Substitutions in a nanobody against bacterial YajA

The target is the bacterial protein YajA.

Target sequence: MTIENTPENIKKLRKKIGLTQTECGEIFGVGLSTWQKKEAKTHNQLNLSKGEFEYLLLLAGEHPDYVLCKRNSDSGNN

Starting nanobody sequence: QLQLVETGGGLVKPGGSLRLSCVVSGFRLSNPRMAWVRQAPGKELEWVSSIVDVLDIIYYEDSVKGRFTISTDNAKNTLYLQMSSLKPEDTAVYYCARRDMTGLSPSDYELHWGQGTQVTVSS

All structures and binding changes here come from a model that predicts each complex and scores its interface, and none was measured.

The first trial, L104D in the binder's CDR3, was predicted to be strongly beneficial. Leu104 had rested against target Ile3. With the binder in a shifted pose, Asp104 formed salt bridges with target Lys11 and Arg14 and touched Gln21, which probably outweighed its closeness to the target's acidic Glu39. Binder Arg99 and Met101 also gained hydrogen bonds to the target backbone, and binder Val54 met target Leu59. This variant became the best design so far.

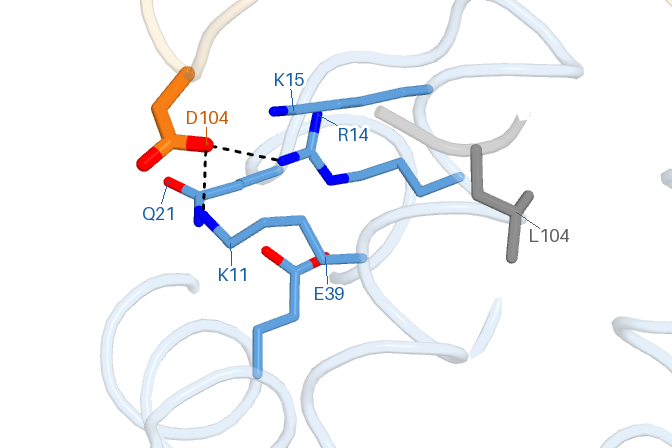
L104D near target Lys11, Arg14, Gln21 and Glu39, with the old binder laid onto the new pose, the old side chain gray, the new one orange and target residues blue. The close-ups each come from a single predicted structure, whose polar contacts are dashed; the text goes by what most predictions agree on, which may be fewer bonds.

The second trial, R33F/D56L, scored far below the best design so far. Binder Arg33 had hydrogen-bonded to the backbone of target Ile17 and Gly18 and paired with Glu23, while binder Asp56 had paired with target Lys70. Hydrophobic side chains cannot supply such salt bridges, a likely cause of the drop, but the model could not place this variant reliably.

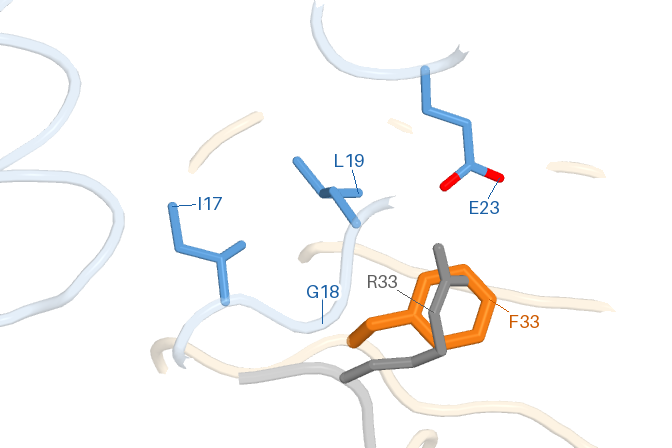
R33F with target Ile17, Gly18, Leu19 and Glu23.

With M101V/P106Q in the third trial, the modelled interaction got weaker. Binder Met101 had lain against target Lys15 and Gly18 and shared a backbone hydrogen bond with Lys15. Valine kept only the Gly18 contact, and binder Arg99 lost its hydrogen bond. Gln106 touched target Thr20 as proline had. The contacts point toward position 101, although the substitutions were not separated.

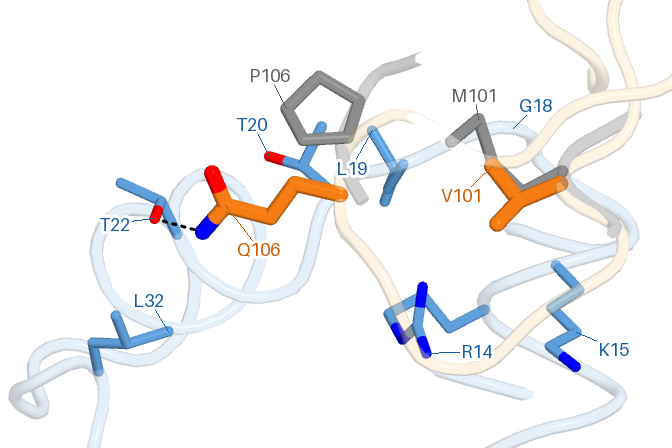
M101V/P106Q with target Lys15, Gly18 and Thr20.

The fourth trial, D56A/D104F, was expected to reduce affinity greatly. Ala56 gave up the salt bridge to target Lys70, and Phe104 traded those to Lys11 and Arg14 for packing against target Glu8 and Lys12. The pose moved, and binder Arg99 and Met101 lost their hydrogen bonds. The new packing apparently could not make up for the missing polar contacts.

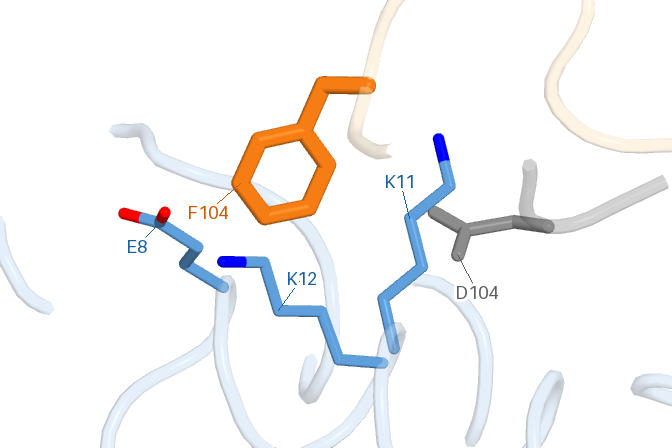
D104F with target Glu8, Lys11 and Lys12, the old binder laid onto the new pose.

In the fifth trial, L55R/M101T was predicted to be highly deleterious. Binder Leu55, in CDR2, had sat on a hydrophobic patch formed by target Leu19, Ile27 and Leu59, where a charged arginine would probably be costly to bury. Threonine may also have disturbed the fit of binder position 101 against target Lys15. No dependable pose emerged to support either explanation.

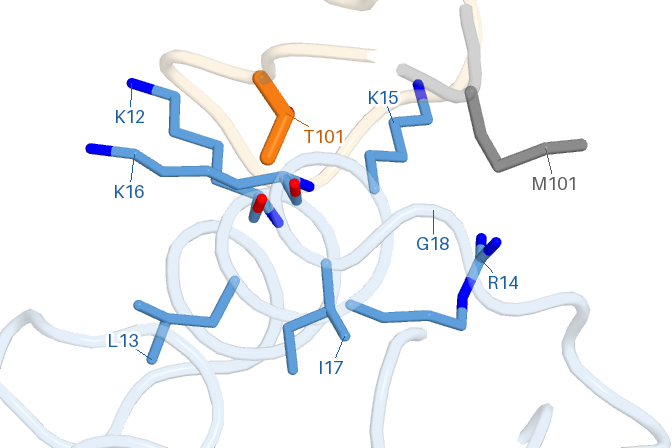
M101T with target Lys15, Lys16 and Gly18, the variant laid onto the earlier pose.

The sixth trial, R99V, was predicted to be neutral. Binder Arg99 had hydrogen-bonded to the backbone of target Gly18, whereas valine made no lasting contact. Other contacts were exchanged: binder Val52 reached target Leu19, for example, while binder Val54 left target Leu68. The arginine's bond thus seemed dispensable, but the substitution was not adopted in this trial.

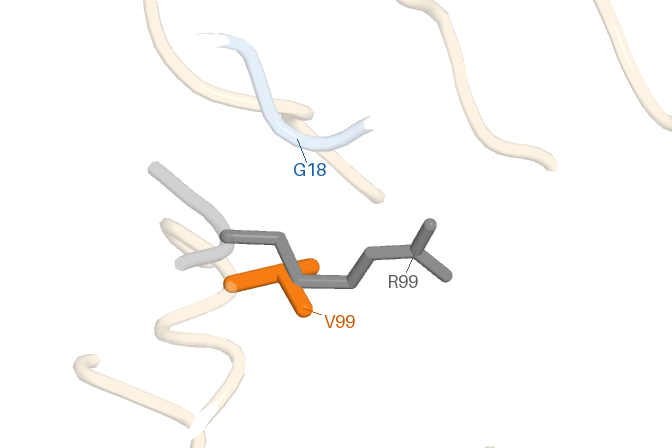
R99V with target Gly18.

G103L, the seventh trial, scored below the best design so far. Binder Gly103 had only grazed target Arg14 and Lys15. Leucine reached target Gln21, but binder Asp104 lost its own contact there, Met101 lost its packing against target Lys15, and Arg99 lost its hydrogen bond. The added bulk may have displaced its neighbours in the loop.

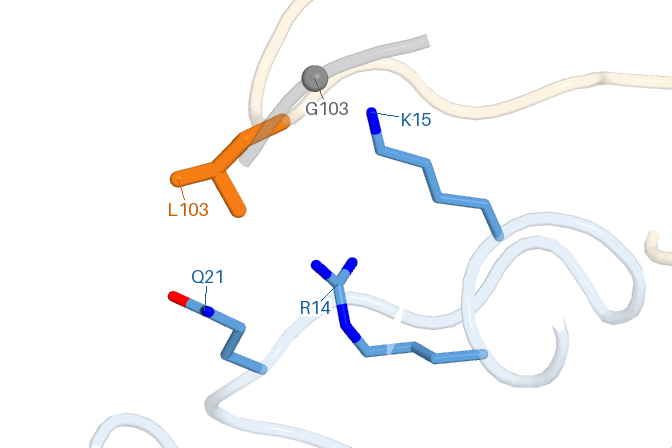
G103L with target Arg14, Lys15 and Gln21.

The eighth trial combined R33T/P106H, and the modelled interaction got much weaker. Threonine is short and uncharged, so it could not reproduce the salt bridge from binder Arg33 to target Glu23. Histidine replaced a proline that had leaned on target Thr20. The predicted pose was too uncertain to show what either new residue did.

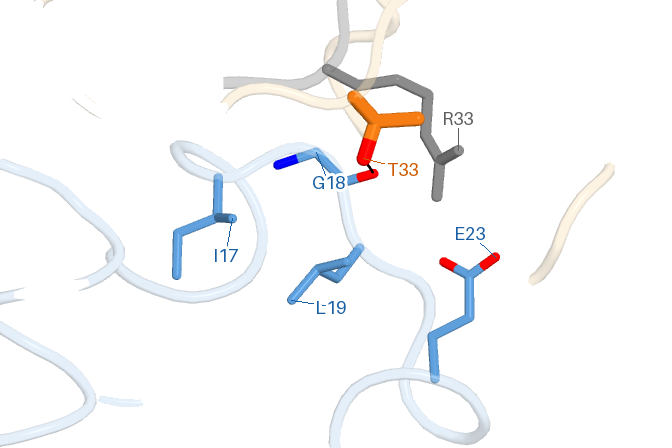
R33T with target Ile17, Gly18, Leu19 and Glu23.

In the ninth trial, N31I in CDR1 was expected to reduce affinity sharply. Binder Asn31 had hydrogen-bonded to the backbone of target Leu58 and Leu59, near the end of a helix, and nestled against Leu59, Ala60 and Gly61. Isoleucine, whose side chain cannot form hydrogen bonds, kept only the Ala60 contact. Elsewhere, binder Asp53 gained a hydrogen bond to target Lys70 and binder Met101 lost its bond to target Lys15.

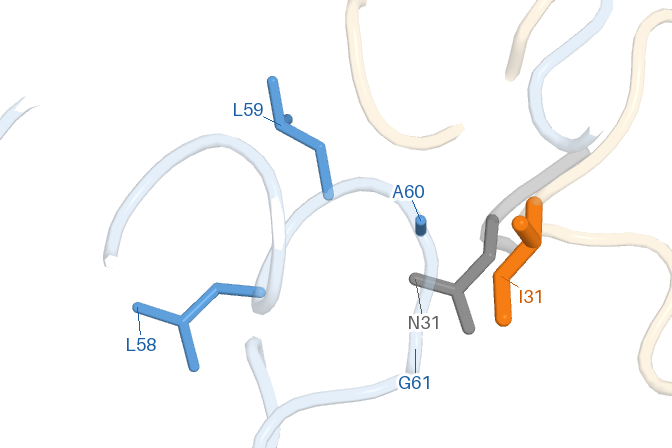
N31I with target Leu58, Leu59, Ala60 and Gly61.

The tenth trial, N31D, was predicted to be deleterious. Aspartate lost the hydrogen bonds of Asn31 and merely brushed target Ile17, Leu59 and Gly61. It resembles asparagine in shape but lacks the amide donor, which suggests that this site needs a residue able to donate to backbone carbonyls.

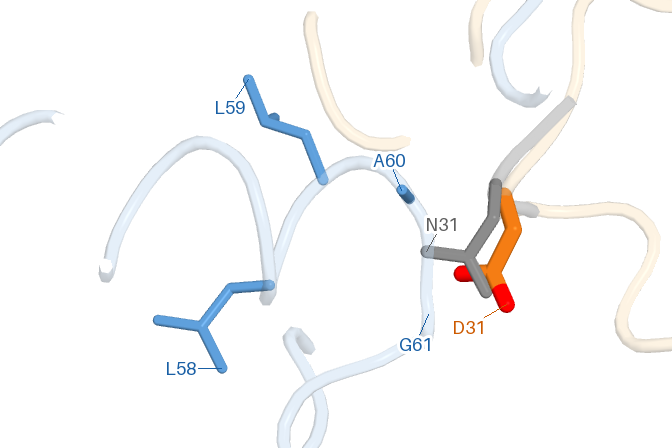
N31D with target Leu58, Leu59, Ala60 and Gly61.

D104K weakened the modelled interaction in the eleventh trial. The salt bridges to target Lys11 and Arg14 disappeared, and lysine found no stable partner, consistent with a positive charge being unwelcome beside those basic residues. Binder Arg99 also lost its hydrogen bond, and binder Pro106 came away from target Thr20.

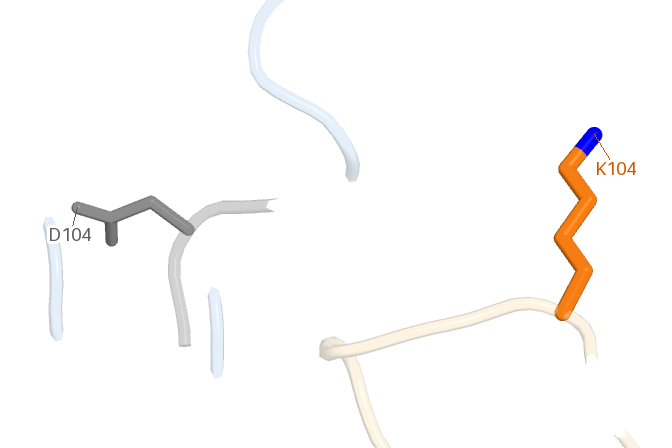
D104K, with the old binder laid onto the new pose and no target residue near enough to draw.

The twelfth trial, M101Y, scored below the best design so far. Tyrosine still lay against target Lys15 but lost the backbone bond to it and the contact with Gly18. Binder Asp104 parted from target Arg14 and Gln21, and binder Arg99 lost its hydrogen bond. The rigid ring may have suited the loop less well than flexible methionine.

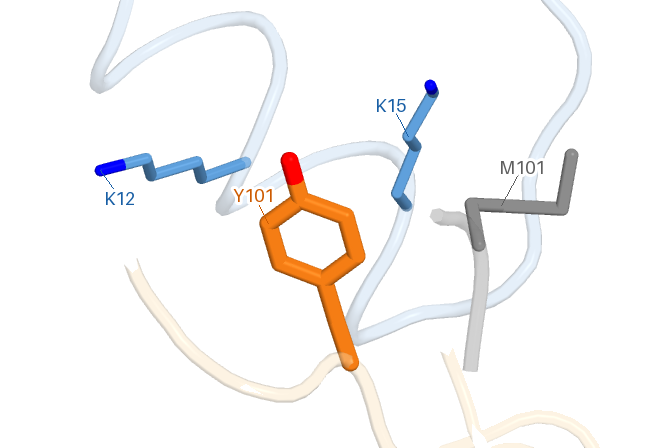
M101Y with target Lys12 and Lys15, the old binder laid onto the new pose.

In the thirteenth trial, R99V/D100T was expected to enhance affinity greatly. Val99 gave up the hydrogen bond to target Gly18, and Thr100, like the aspartate before it, only skimmed the target around Lys15 and Lys16. Binder Arg98 came near the similarly charged target Lys16. These contacts do not explain the gain. Since R99V alone had been neutral, D100T appeared to make the difference, either by itself or together with Val99. Both substitutions joined L104D in the best design so far.

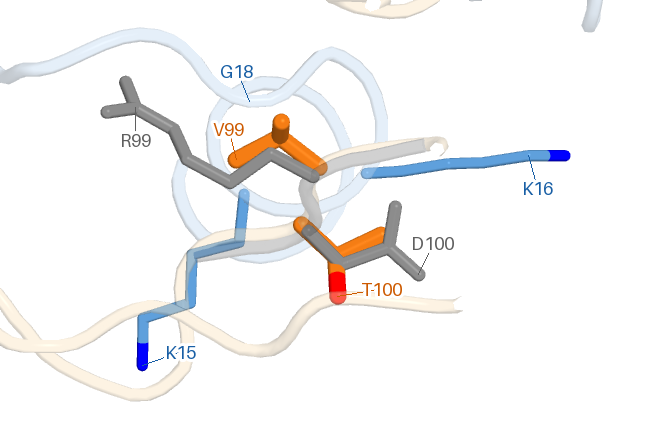
R99V/D100T with target Lys15, Lys16 and Gly18.

The fourteenth trial, P32Q/R98N, scored about level with that design. Binder Pro32 had scarcely reached the target, whereas Gln32 hydrogen-bonded to the backbone of target Lys16, and Asn98 removed the positive charge near the same lysine. Both changes looked favorable as contacts, yet together they brought no predicted gain and were not kept.

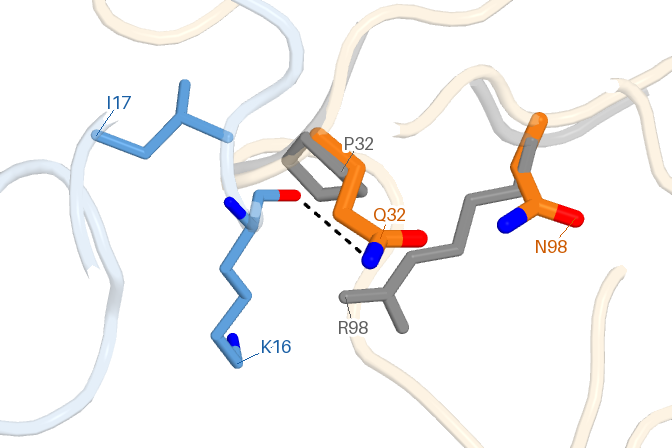
P32Q/R98N with target Lys16 and Ile17.

T102P, the fifteenth trial, was predicted to be deleterious. Threonine and proline alike made only glancing contact with target Lys15, but binder Asp104 lost its salt bridge to target Arg14 and also moved away from Glu39. Proline restricts the backbone and may have changed how the loop presented that aspartate.

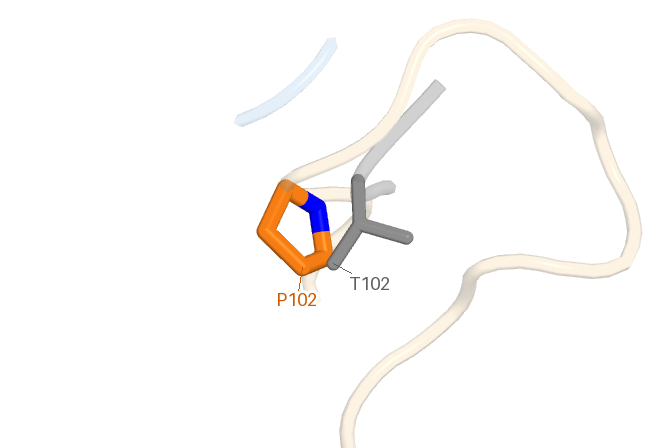
T102P, with no target residue near enough to draw.

With M101Y/G103D in the sixteenth trial, the modelled interaction got far weaker. Tyr101 retained methionine's contacts this time and added target Leu19 and Thr20, while Asp103, much like glycine, hardly touched target Lys15. The contacts leave the loss unexplained. Earlier substitutions at each position had also scored lower, so this stretch of CDR3 may tolerate extra bulk poorly.

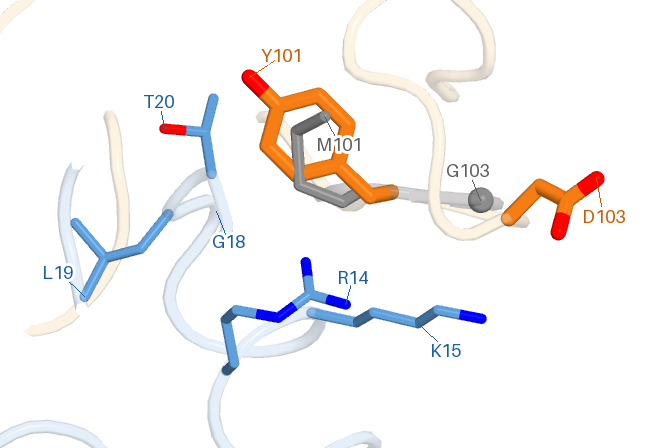
M101Y/G103D with target Arg14, Lys15, Gly18, Leu19 and Thr20.

The seventeenth trial, R33Y, scored far below the best design so far. The model found no trustworthy pose, as in both earlier trials that replaced binder Arg33, but here the substitution stood alone. Arginine's reach and charge, which let it engage both the backbone of target Gly18 and the side chain of Glu23, probably help anchor the binder.

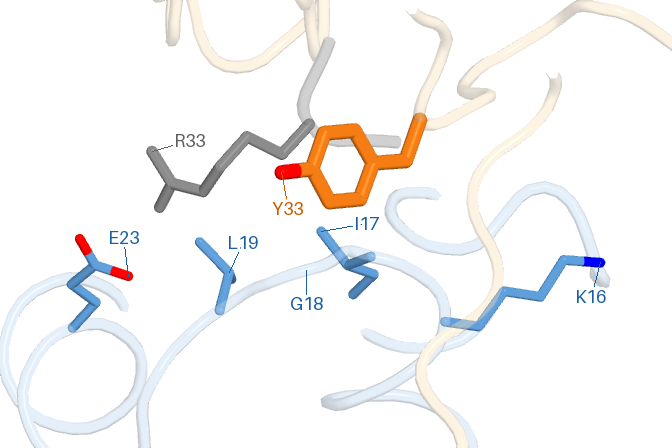
R33Y with target Ile17, Gly18, Leu19 and Glu23.

In the eighteenth trial, N31S was expected to reduce affinity. Serine kept the hydrogen bond to the backbone of target Leu59 but lost the bond to Leu58 and the packing against Ala60 and Gly61. Its small hydroxyl seemed to do only part of the amide's job.

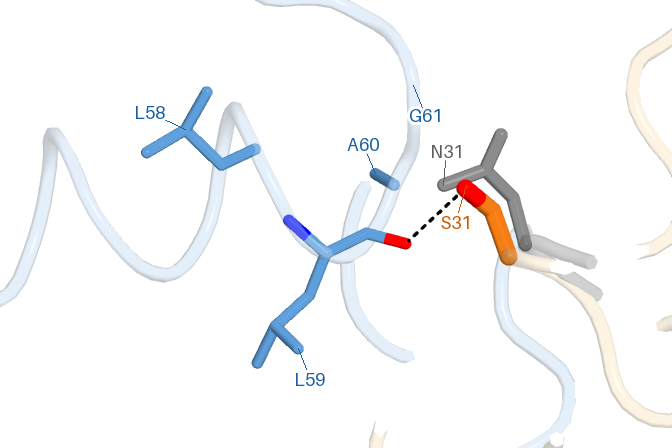
N31S with target Leu58, Leu59, Ala60 and Gly61.

The nineteenth trial, T100N/P106D, was predicted to be deleterious. Asn100 stayed at the fringe of target Lys15 and Lys16, losing only a faint contact with Gly18, and Asp106 rested on target Thr20 as proline had. Such similar contacts did not reveal a cause.

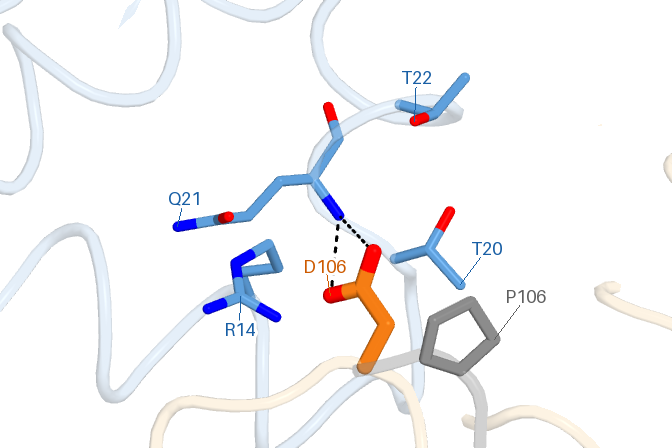
P106D with target Arg14, Thr20, Gln21 and Thr22.

The best design overall came from the thirteenth trial and carried R99V/D100T/L104D. It scored far above the starting nanobody, and its interface was predicted with confidence.

Final nanobody sequence: QLQLVETGGGLVKPGGSLRLSCVVSGFRLSNPRMAWVRQAPGKELEWVSSIVDVLDIIYYEDSVKGRFTISTDNAKNTLYLQMSSLKPEDTAVYYCARVTMTGDSPSDYELHWGQGTQVTVSS

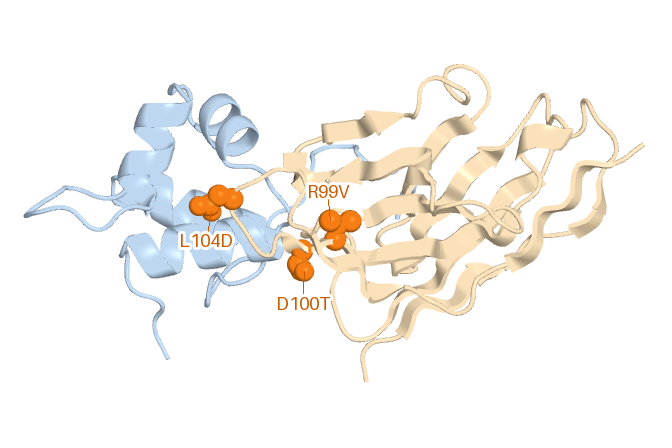
The final complex, with the target pale blue, the binder pale orange and the side chains of R99V/D100T/L104D as orange spheres.

Against YajA, the predictions favor specific polar side chains at binder positions 31, 33 and 104. Asparagine at 31 bonds to the backbone of target Leu58 and Leu59, arginine at 33 engages target Gly18 and Glu23, and aspartate at 104 pairs with target Lys11 and Arg14. In CDR2, they support a hydrophobic residue at 55 against target Leu19, Ile27 and Leu59, and an acid at 56 facing target Lys70, although those positions were only changed alongside others. In CDR3, they favor valine and threonine together at 99 and 100, flexible methionine at 101 along target Lys15, and glycine at 103.

The predictions disfavor replacing binder Arg33 or Asn31, putting a positive charge at 104, adding bulk at 101 or 103, and placing proline at 102. They also caution against judging a substitution by its new contacts alone, since a contact gained at one position often came with others lost nearby.